# Mutations in a nanobody against a Pedobacter HPt domain protein

The starting design was a 122-residue nanobody that sat against a mostly helical face of its target, an HPt domain-containing protein from Pedobacter.

Target sequence: MPQPNSYTAPEYEYIDLSYIETLSNGDLAFEKEIVEIFIDQILEDLHLLNTNFNEGNFNQLKQSAHYMLPSISILGLENKLKTELEALDTLDAPYKILKKHVHTITMVCQKARKEAISLVHTL

Starting nanobody: DVQLVESGGGLVQPGGSLRLSCAASGRGLIPIAMGWFRQAPGKEREFIGAIFEIGGYIYYALSEKGRFTISRDNSKNTLYLQMNSLRPEDTAVYYCAAFFVDGDTYPVSLYWGQGTLVTVSS

Predicted starting complex, target first:
């Protein structure tokens, strides 16, 4: 099927819009709103995650990782972070490995946020 | 085991109201989005609207604006669809659908209920 607006949807390295596009039925105002919510929410989520890790509050670290799953998942990031999220859920990894996973989650979410900001400007 | 069970369907007169419920059950479920779809005989499935966990955002398809209200109970286990000013063209099987993270399986999975029939006839 030809796409009449081929200029407007670059492929993103991190975010995946398929979930929201499945539900949006072409409503761009809806898509913009949910992406704007993600942009703000993911910063709060990352702050809590990193604070709990840095303070050694590992049960709270697990809980903060679960709390951010809706934010991560609405733009499909769980597919890139499965290993890291599973490690935080079980807390069955050495400290140095958990540190690496928290860093990876942070980096991926920050890059996804930059992509989301770019996307909002095209909507 | 995730299960979605719809209830509240039935026969209603034009201009009437009906409230559908969708009960979600399962262990360790983290909701991403929960929503309503419908399928009239011989037609494609139509999206009605959804609640998204992020931001508590509620989206309604443009065609349903103003007549239908989506809500969720405090436990986040039961989704509701309040339908007002019903018309014969609203006759359909209504389905609940949800994107959940199953805490054991990561990734997001889409689950469907079996549907509840709504018939609007004079």
């Amino acid at each position: 099927m030809p796409q009449p607006n081929s200029y407007t949807a670059p492929e993103y390295e991190y975010i995946d819009l398929s979930y929201i596009e499945t539900l949006s039925n072409g409503d761009l105002a809806f898509e913009k709103e949910i992406v704007e919510i993600f942009i703000d929410q993911i910063l709060e989520d990352l702050h809590l995650l990193n604070t709990n890790f840095n303070e050694g509050n590992f049960n709270q670290l697990k809980q903060s990782a679960h709390y951010m799953l809706p934010s991560i998942s609405i733009l499909g990031l769980e597919n890139k972070l499965k290993t890291e999220l599973e490690a935080l859920d079980t807390l069955d990894a050495p400290y140095k490995i958990l540190k690496k996973h928290v860093h990876t989650i942070t980096m991926v979410c920050q890059k996804a946020r930059k992509e989301a900001i770019s996307l909002v400007h095209t909507l | 085991d995730v299960q979605l069970v719809e209830s509240g369907g039935g026969l209603v007169q034009p201009g009437g109201s009906l409230r559908l419920s969708c009960a979600a059950s399962g262990r360790g479920l983290i909701p991403i989005a929960m929503g309503w779809f419908r399928q009239a005989p011989g037609k494609e499935r139509e999206f009605i609207g959804a609640i998204f966990e992020i931001g508590g955002y509620i989206y309604y398809a443009l065609s349903e604006k103003g007549r239908f209200t989506i809500s969720r109970d405090n436990s986040k286990n039961t989704l509701y669809l309040q339908m007002n000013s019903l018309r014969p063209e609203d006759t359909a099987v209504y389905y609940c659908a949800a994107f959940f993270v199953d805490g054991d399986t990561y990734p997001v999975s889409l689950y469907w209920g079996q549907g509840t029939l709504v018939t609007v006839s004079s």

Numbering runs sequentially along each chain, not by an antibody scheme, and residues belong to the binder unless marked as the target's. In CDR1, Ile30 and Ile32 lay against target Pro70. In CDR2, Phe52, Ile54, Tyr57 and Tyr59 covered a hydrophobic patch around target Phe30, Ile34 and Ile37. Framework Phe37 and Phe47 met target Leu23, while CDR3 reached target Tyr19, Leu69 and Lys82.

All structures, and the effect of every sequence change, were predicted by computer rather than measured.

1. The I30M, F99P variant looked, in the prediction, like a worse binder than the starting design. Ile30 had rested on target Leu69 and Pro70, and Phe99 of CDR3 on target Tyr19 and Leu23. The variant could not be placed reliably. Proline may have cost an aromatic contact and distorted the loop, but the two effects were not separated.

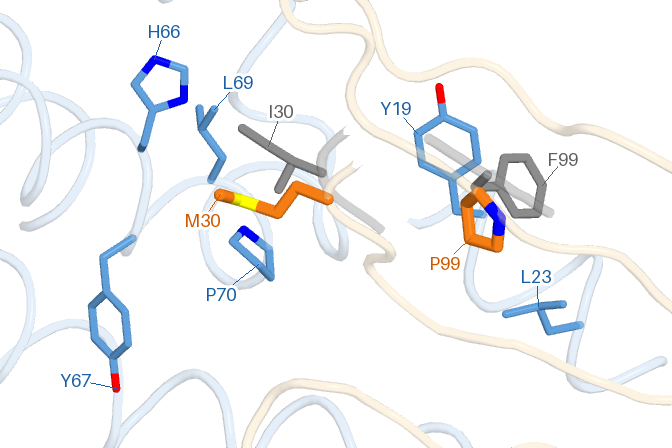
I30M and F99P near target Tyr19, Leu23, Leu69 and Pro70, with old side chains gray, new ones orange and target residues blue. Throughout, dashed lines are the polar contacts of just the one model drawn; the description keeps to bonds found in a majority of the models.

2. The computed estimate was that I30M with Y57P greatly weakened binding. Tyr57 had spanned target Phe30, Glu33, Ile34 and Ile37, and again no dependable pose emerged. Proline offers little surface and restricts the backbone, making it a plausible but unproven cause. The starting design was retained.

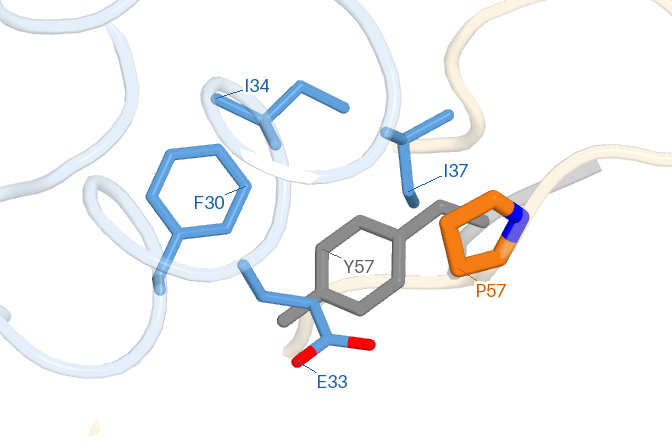
Y57P, laid onto the earlier design's pose, with target Phe30, Glu33, Ile34 and Ile37.

3. According to the prediction, the I32V, A33V variant bound about as well as the starting design. In CDR1, the shorter Val32 kept target Pro70 and Ile74 but lost target Ser73, while Val33 settled against target Leu23, which alanine had only grazed. The small loss and gain may have cancelled, and neither mutation was kept.

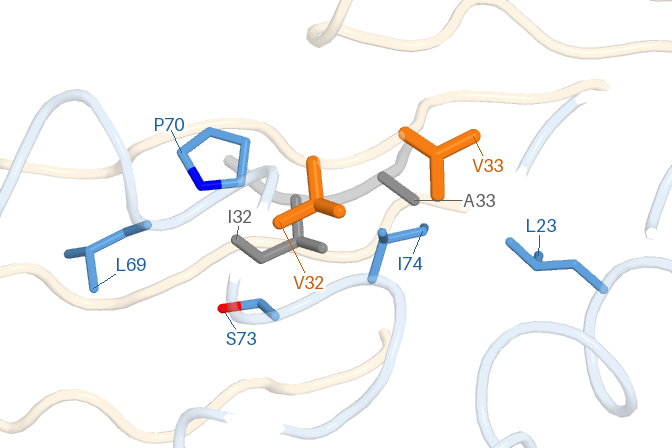
I32V and A33V with target Leu23, Pro70, Ser73 and Ile74.

4. With G103L and L110F in the binder, its affinity was expected to rise. In CDR3, Gly103 had only brushed target Asp89, whereas Leu103 lay against target His66. Position 110 made no consistent contact before or after. The added nonpolar surface at 103 was the visible explanation, though Phe110 may have contributed. Both were carried forward.

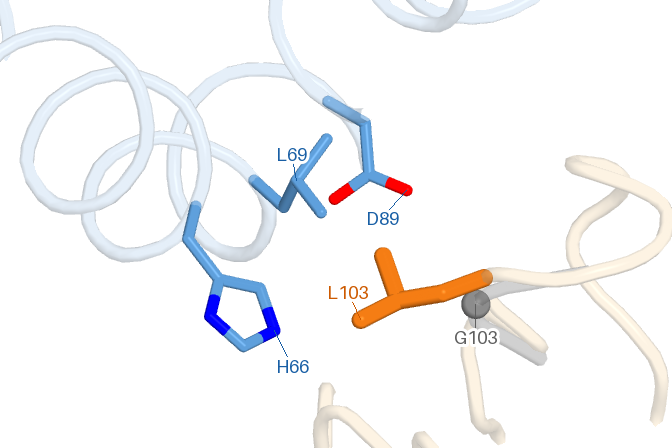
G103L with target His66, Leu69 and Asp89.

5. The I54G, Y106H variant was modelled as a weaker binder than the best design so far. Ile54 had nestled among target Ile37, Phe38, Gln41, Ser71 and Ile74, a space glycine could not fill. His106 lost the tyrosine's contacts with target Lys82, Leu85 and Glu86, including a hydrogen bond to the target backbone. The pose shifted, suggesting that one or both had been anchors, and the pair was dropped.

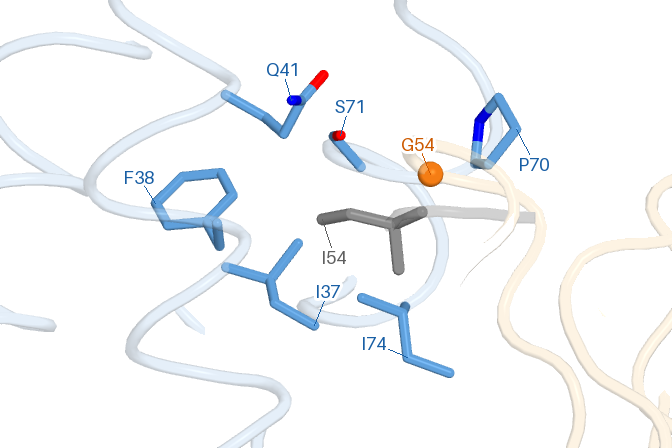
I54G with target Ile37, Phe38, Gln41, Ser71 and Ile74.

6. The Y57R, F99H variant looked like a worse binder in the model than the best design so far, and was set aside. Arg57 formed a salt bridge with target Glu33 but left target Phe30 and Ile34. His99 hydrogen-bonded to target Tyr19 but lost target Leu23. The new polar interactions apparently did not repay the lost hydrophobic cover.

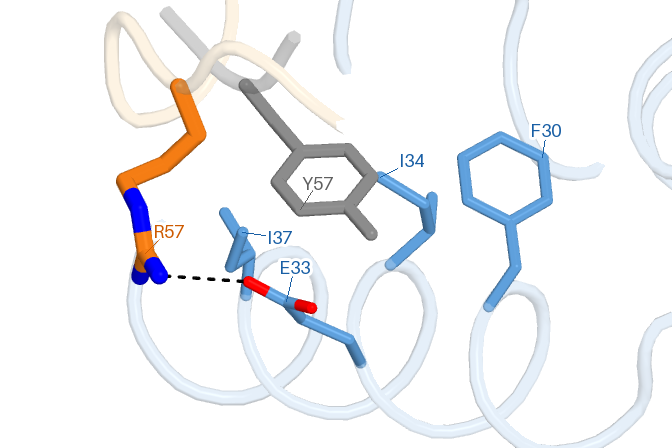
Y57R with target Phe30, Glu33, Ile34 and Ile37.

7. The prediction was that V108H weakened binding, so Val108 stayed. Histidine kept this CDR3 position's contacts with target Tyr19 and Glu78 and added a hydrogen bond to the latter. However, Leu103 came off target His66, and Tyr106 off target Leu85 and Glu86. The larger ring probably displaced the rest of the loop.

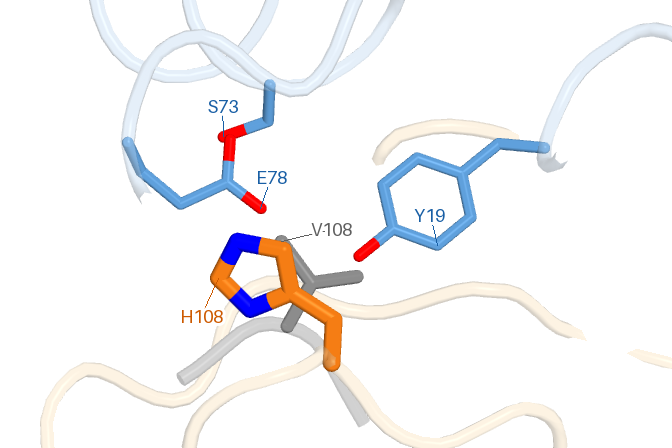
V108H with target Tyr19, Ser73 and Glu78.

8. As modelled, the P31F variant bound much like the best design so far. Both proline and phenylalanine at this CDR1 position only skimmed target Pro70, so the extra hydrophobic surface seemed to go unused. The mutation was not kept.

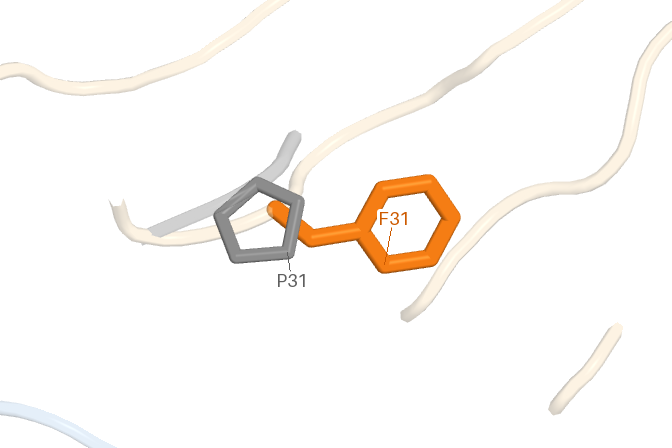
P31F, with no target residue close enough to be drawn.

9. When the binder carried I30T and Y57N, its predicted affinity fell. Ile30 had contacted target His66, Leu69 and Pro70, but Thr30 hardly reached the first of them. Asn57 gave up the tyrosine's broad packing and its hydrogen bond to target Glu33. Both replacements were probably too small and polar for their patches, and they were discarded.

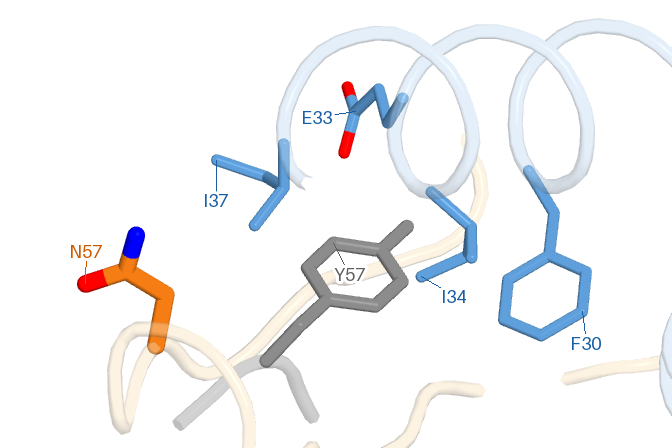
Y57N with target Phe30, Glu33, Ile34 and Ile37.

10. The I32V, Y59N variant was computed to be a weaker binder than the best design so far, and was not adopted. Val32 again lost target Ser73. Asn59 lost the tyrosine's hydrogen bond to target Asp27 and most of its contact with target Phe30. Since I32V had been tolerated alongside A33V, Y59N was the likelier cause.

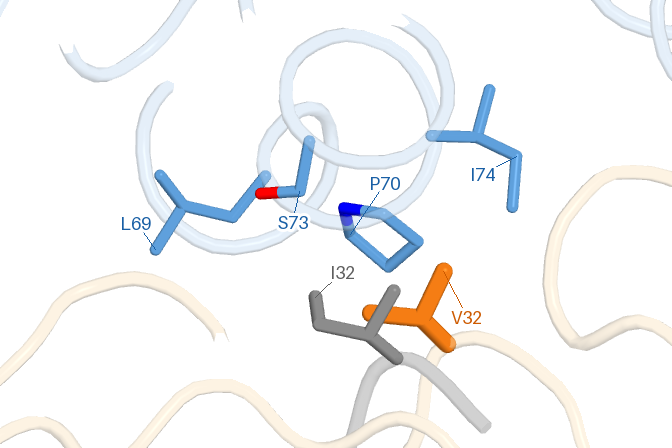
I32V with target Pro70, Ser73 and Ile74.

11. The F52I, V101L variant emerged from the prediction as a better binder than the best design so far, and replaced it. Ile52 kept target Phe30 and Ile34 while releasing target Leu23 and Ile74. In CDR3, the longer Leu101 reached target Leu69, which valine had scarcely met. Framework Phe47 moved onto target Phe30, and Arg45 gained a backbone hydrogen bond with target Asn25, so the benefit may have come partly from a resettled interface.

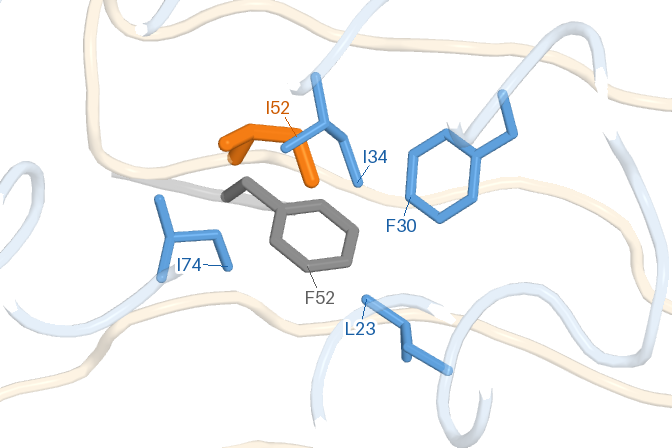
F52I with target Leu23, Phe30, Ile34 and Ile74.

12. G55R was predicted to strengthen binding, and it was carried forward. Glycine at this CDR2 position had made only glancing contact with target Gln41. Arginine lay along that residue, hydrogen-bonded to it and formed a salt bridge with target Glu44. A long, positive side chain seemed to suit this acidic edge, where it replaced no hydrophobic group.

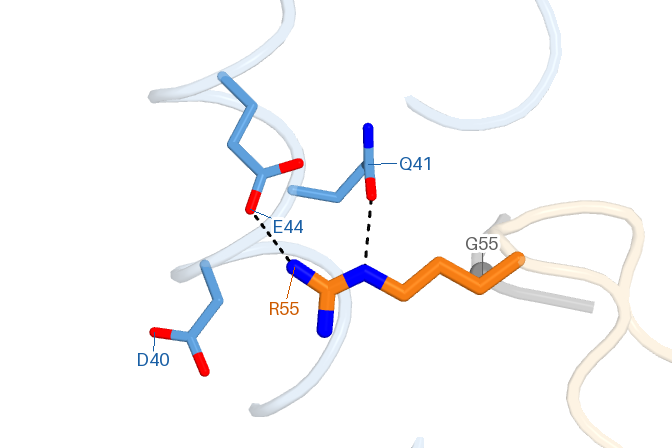
G55R with target Asp40, Gln41 and Glu44.

13. According to the prediction, the I30N, Y57R variant bound far worse than the best design so far. Asn30 lost the isoleucine's contact with target His66. Arg57 still touched target Ile37 but lost the hydrogen bond to target Glu33, this time without forming a salt bridge. Either loss could have mattered, and both mutations were dropped.

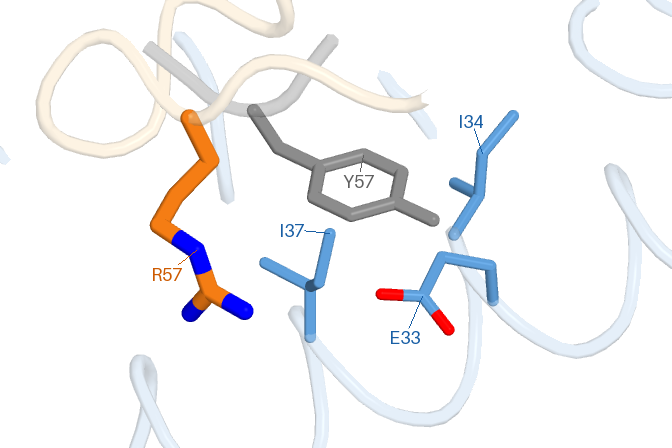
Y57R with target Glu33, Ile34 and Ile37.

14. With L101D, the binder's computed affinity fell sharply. Aspartate abandoned the leucine's contact with target Leu69 and, although it hydrogen-bonded to target Ser73, sat close to target Glu78. Repulsion between the two negative charges probably compounded the loss of nonpolar packing. Leu101 stayed.

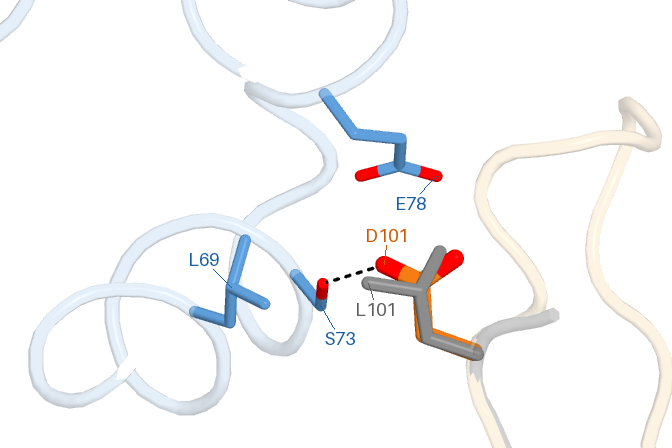
L101D with target Leu69, Ser73 and Glu78.

15. The I30M, Y57H variant was modelled as a stronger binder and became the best design so far. Ile30 had by then touched only target His66, whereas flexible Met30 also reached target Leu69 and Pro70. His57 preserved the hydrogen bond to target Glu33 and the contact with target Ile37. Neither mutation could be credited alone, but the result suggested that the prolines had been the trouble in variants 1 and 2.

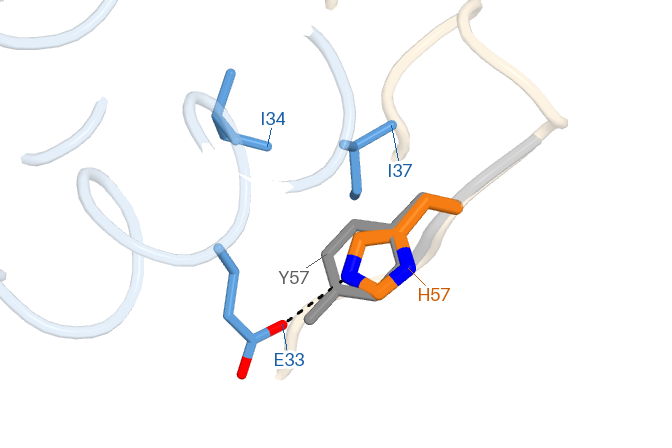
Y57H with target Glu33, Ile34 and Ile37.

16. The I52V, L101I variant looked, by prediction, like neither a better nor a worse binder than the best design so far. Val52 held target Phe30 and Ile34 and added target Ile74, while Ile101 traded target Leu69 for target Glu78. Exchanges among aliphatic side chains appeared tolerable here, but the pair was not kept.

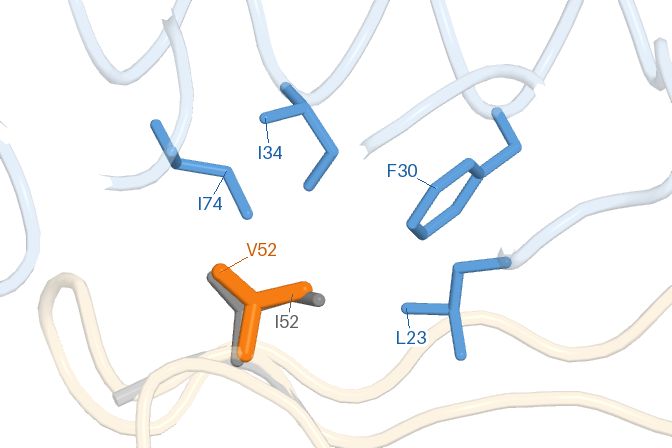
I52V with target Phe30, Ile34 and Ile74.

17. The computed estimate was that E53Q with P107D strengthened binding, and both were kept. In CDR2, Gln53 rested on target Pro70 as glutamate had, but without a charge beside that nonpolar ring. In CDR3, Asp107 formed a salt bridge with target Lys82, where proline had made no lasting contact. Either change could have supplied the gain.

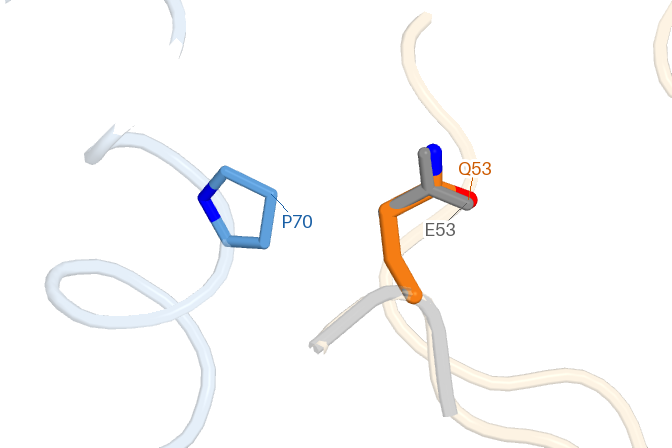
E53Q with target Pro70.

Variant 17 was the best design overall, with a confidently modelled interface and far better predicted binding than the start. It carried I30M, F52I, E53Q, G55R, Y57H, V101L, G103L, P107D and L110F.

Final nanobody: DVQLVESGGGLVQPGGSLRLSCAASGRGLMPIAMGWFRQAPGKEREFIGAIIQIRGHIYYALSEKGRFTISRDNSKNTLYLQMNSLRPEDTAVYYCAAFFLDLDTYDVSFYWGQGTLVTVSS

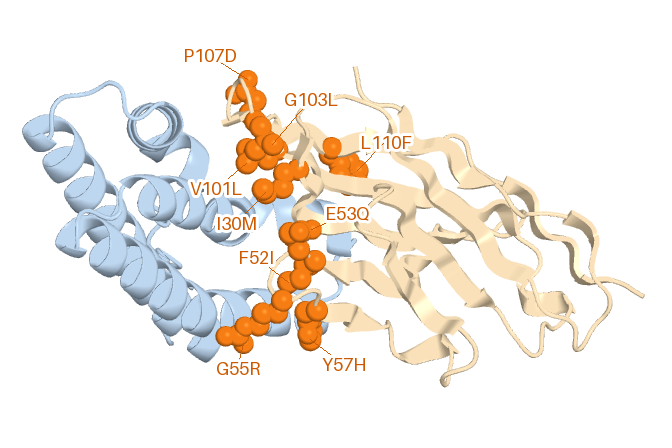
The whole final complex, with the target pale blue, the binder pale orange and side chains that differ from the start as orange spheres.

The predictions favored a binder that covered the target's hydrophobic patches. That meant aliphatic side chains at 52 and 54 over target Phe30, Ile34 and Ile37, and nonpolar ones at 30, 32 and 101 around target Leu69 and Pro70. Phe99 and a compact Val108 covered target Tyr19, while Tyr59 and Tyr106 made broad contacts around target Asp27 and Leu85 respectively. Position 57 fared best with a ring able to hydrogen-bond to target Glu33. Charges were favored where they found an opposite partner without replacing a packed side chain, as Arg55 did with target Glu44 and Asp107 with target Lys82.

The predictions disfavored an acid at 101 near target Glu78 and a bulkier histidine at 108. Less certainly, because these mutations came in pairs, they disfavored proline at 57 or 99, glycine at 54, arginine at 57, histidine at 99 or 106, and small polar residues at 30, 57 or 59. A new hydrogen bond or salt bridge generally did not make up for lost hydrophobic packing.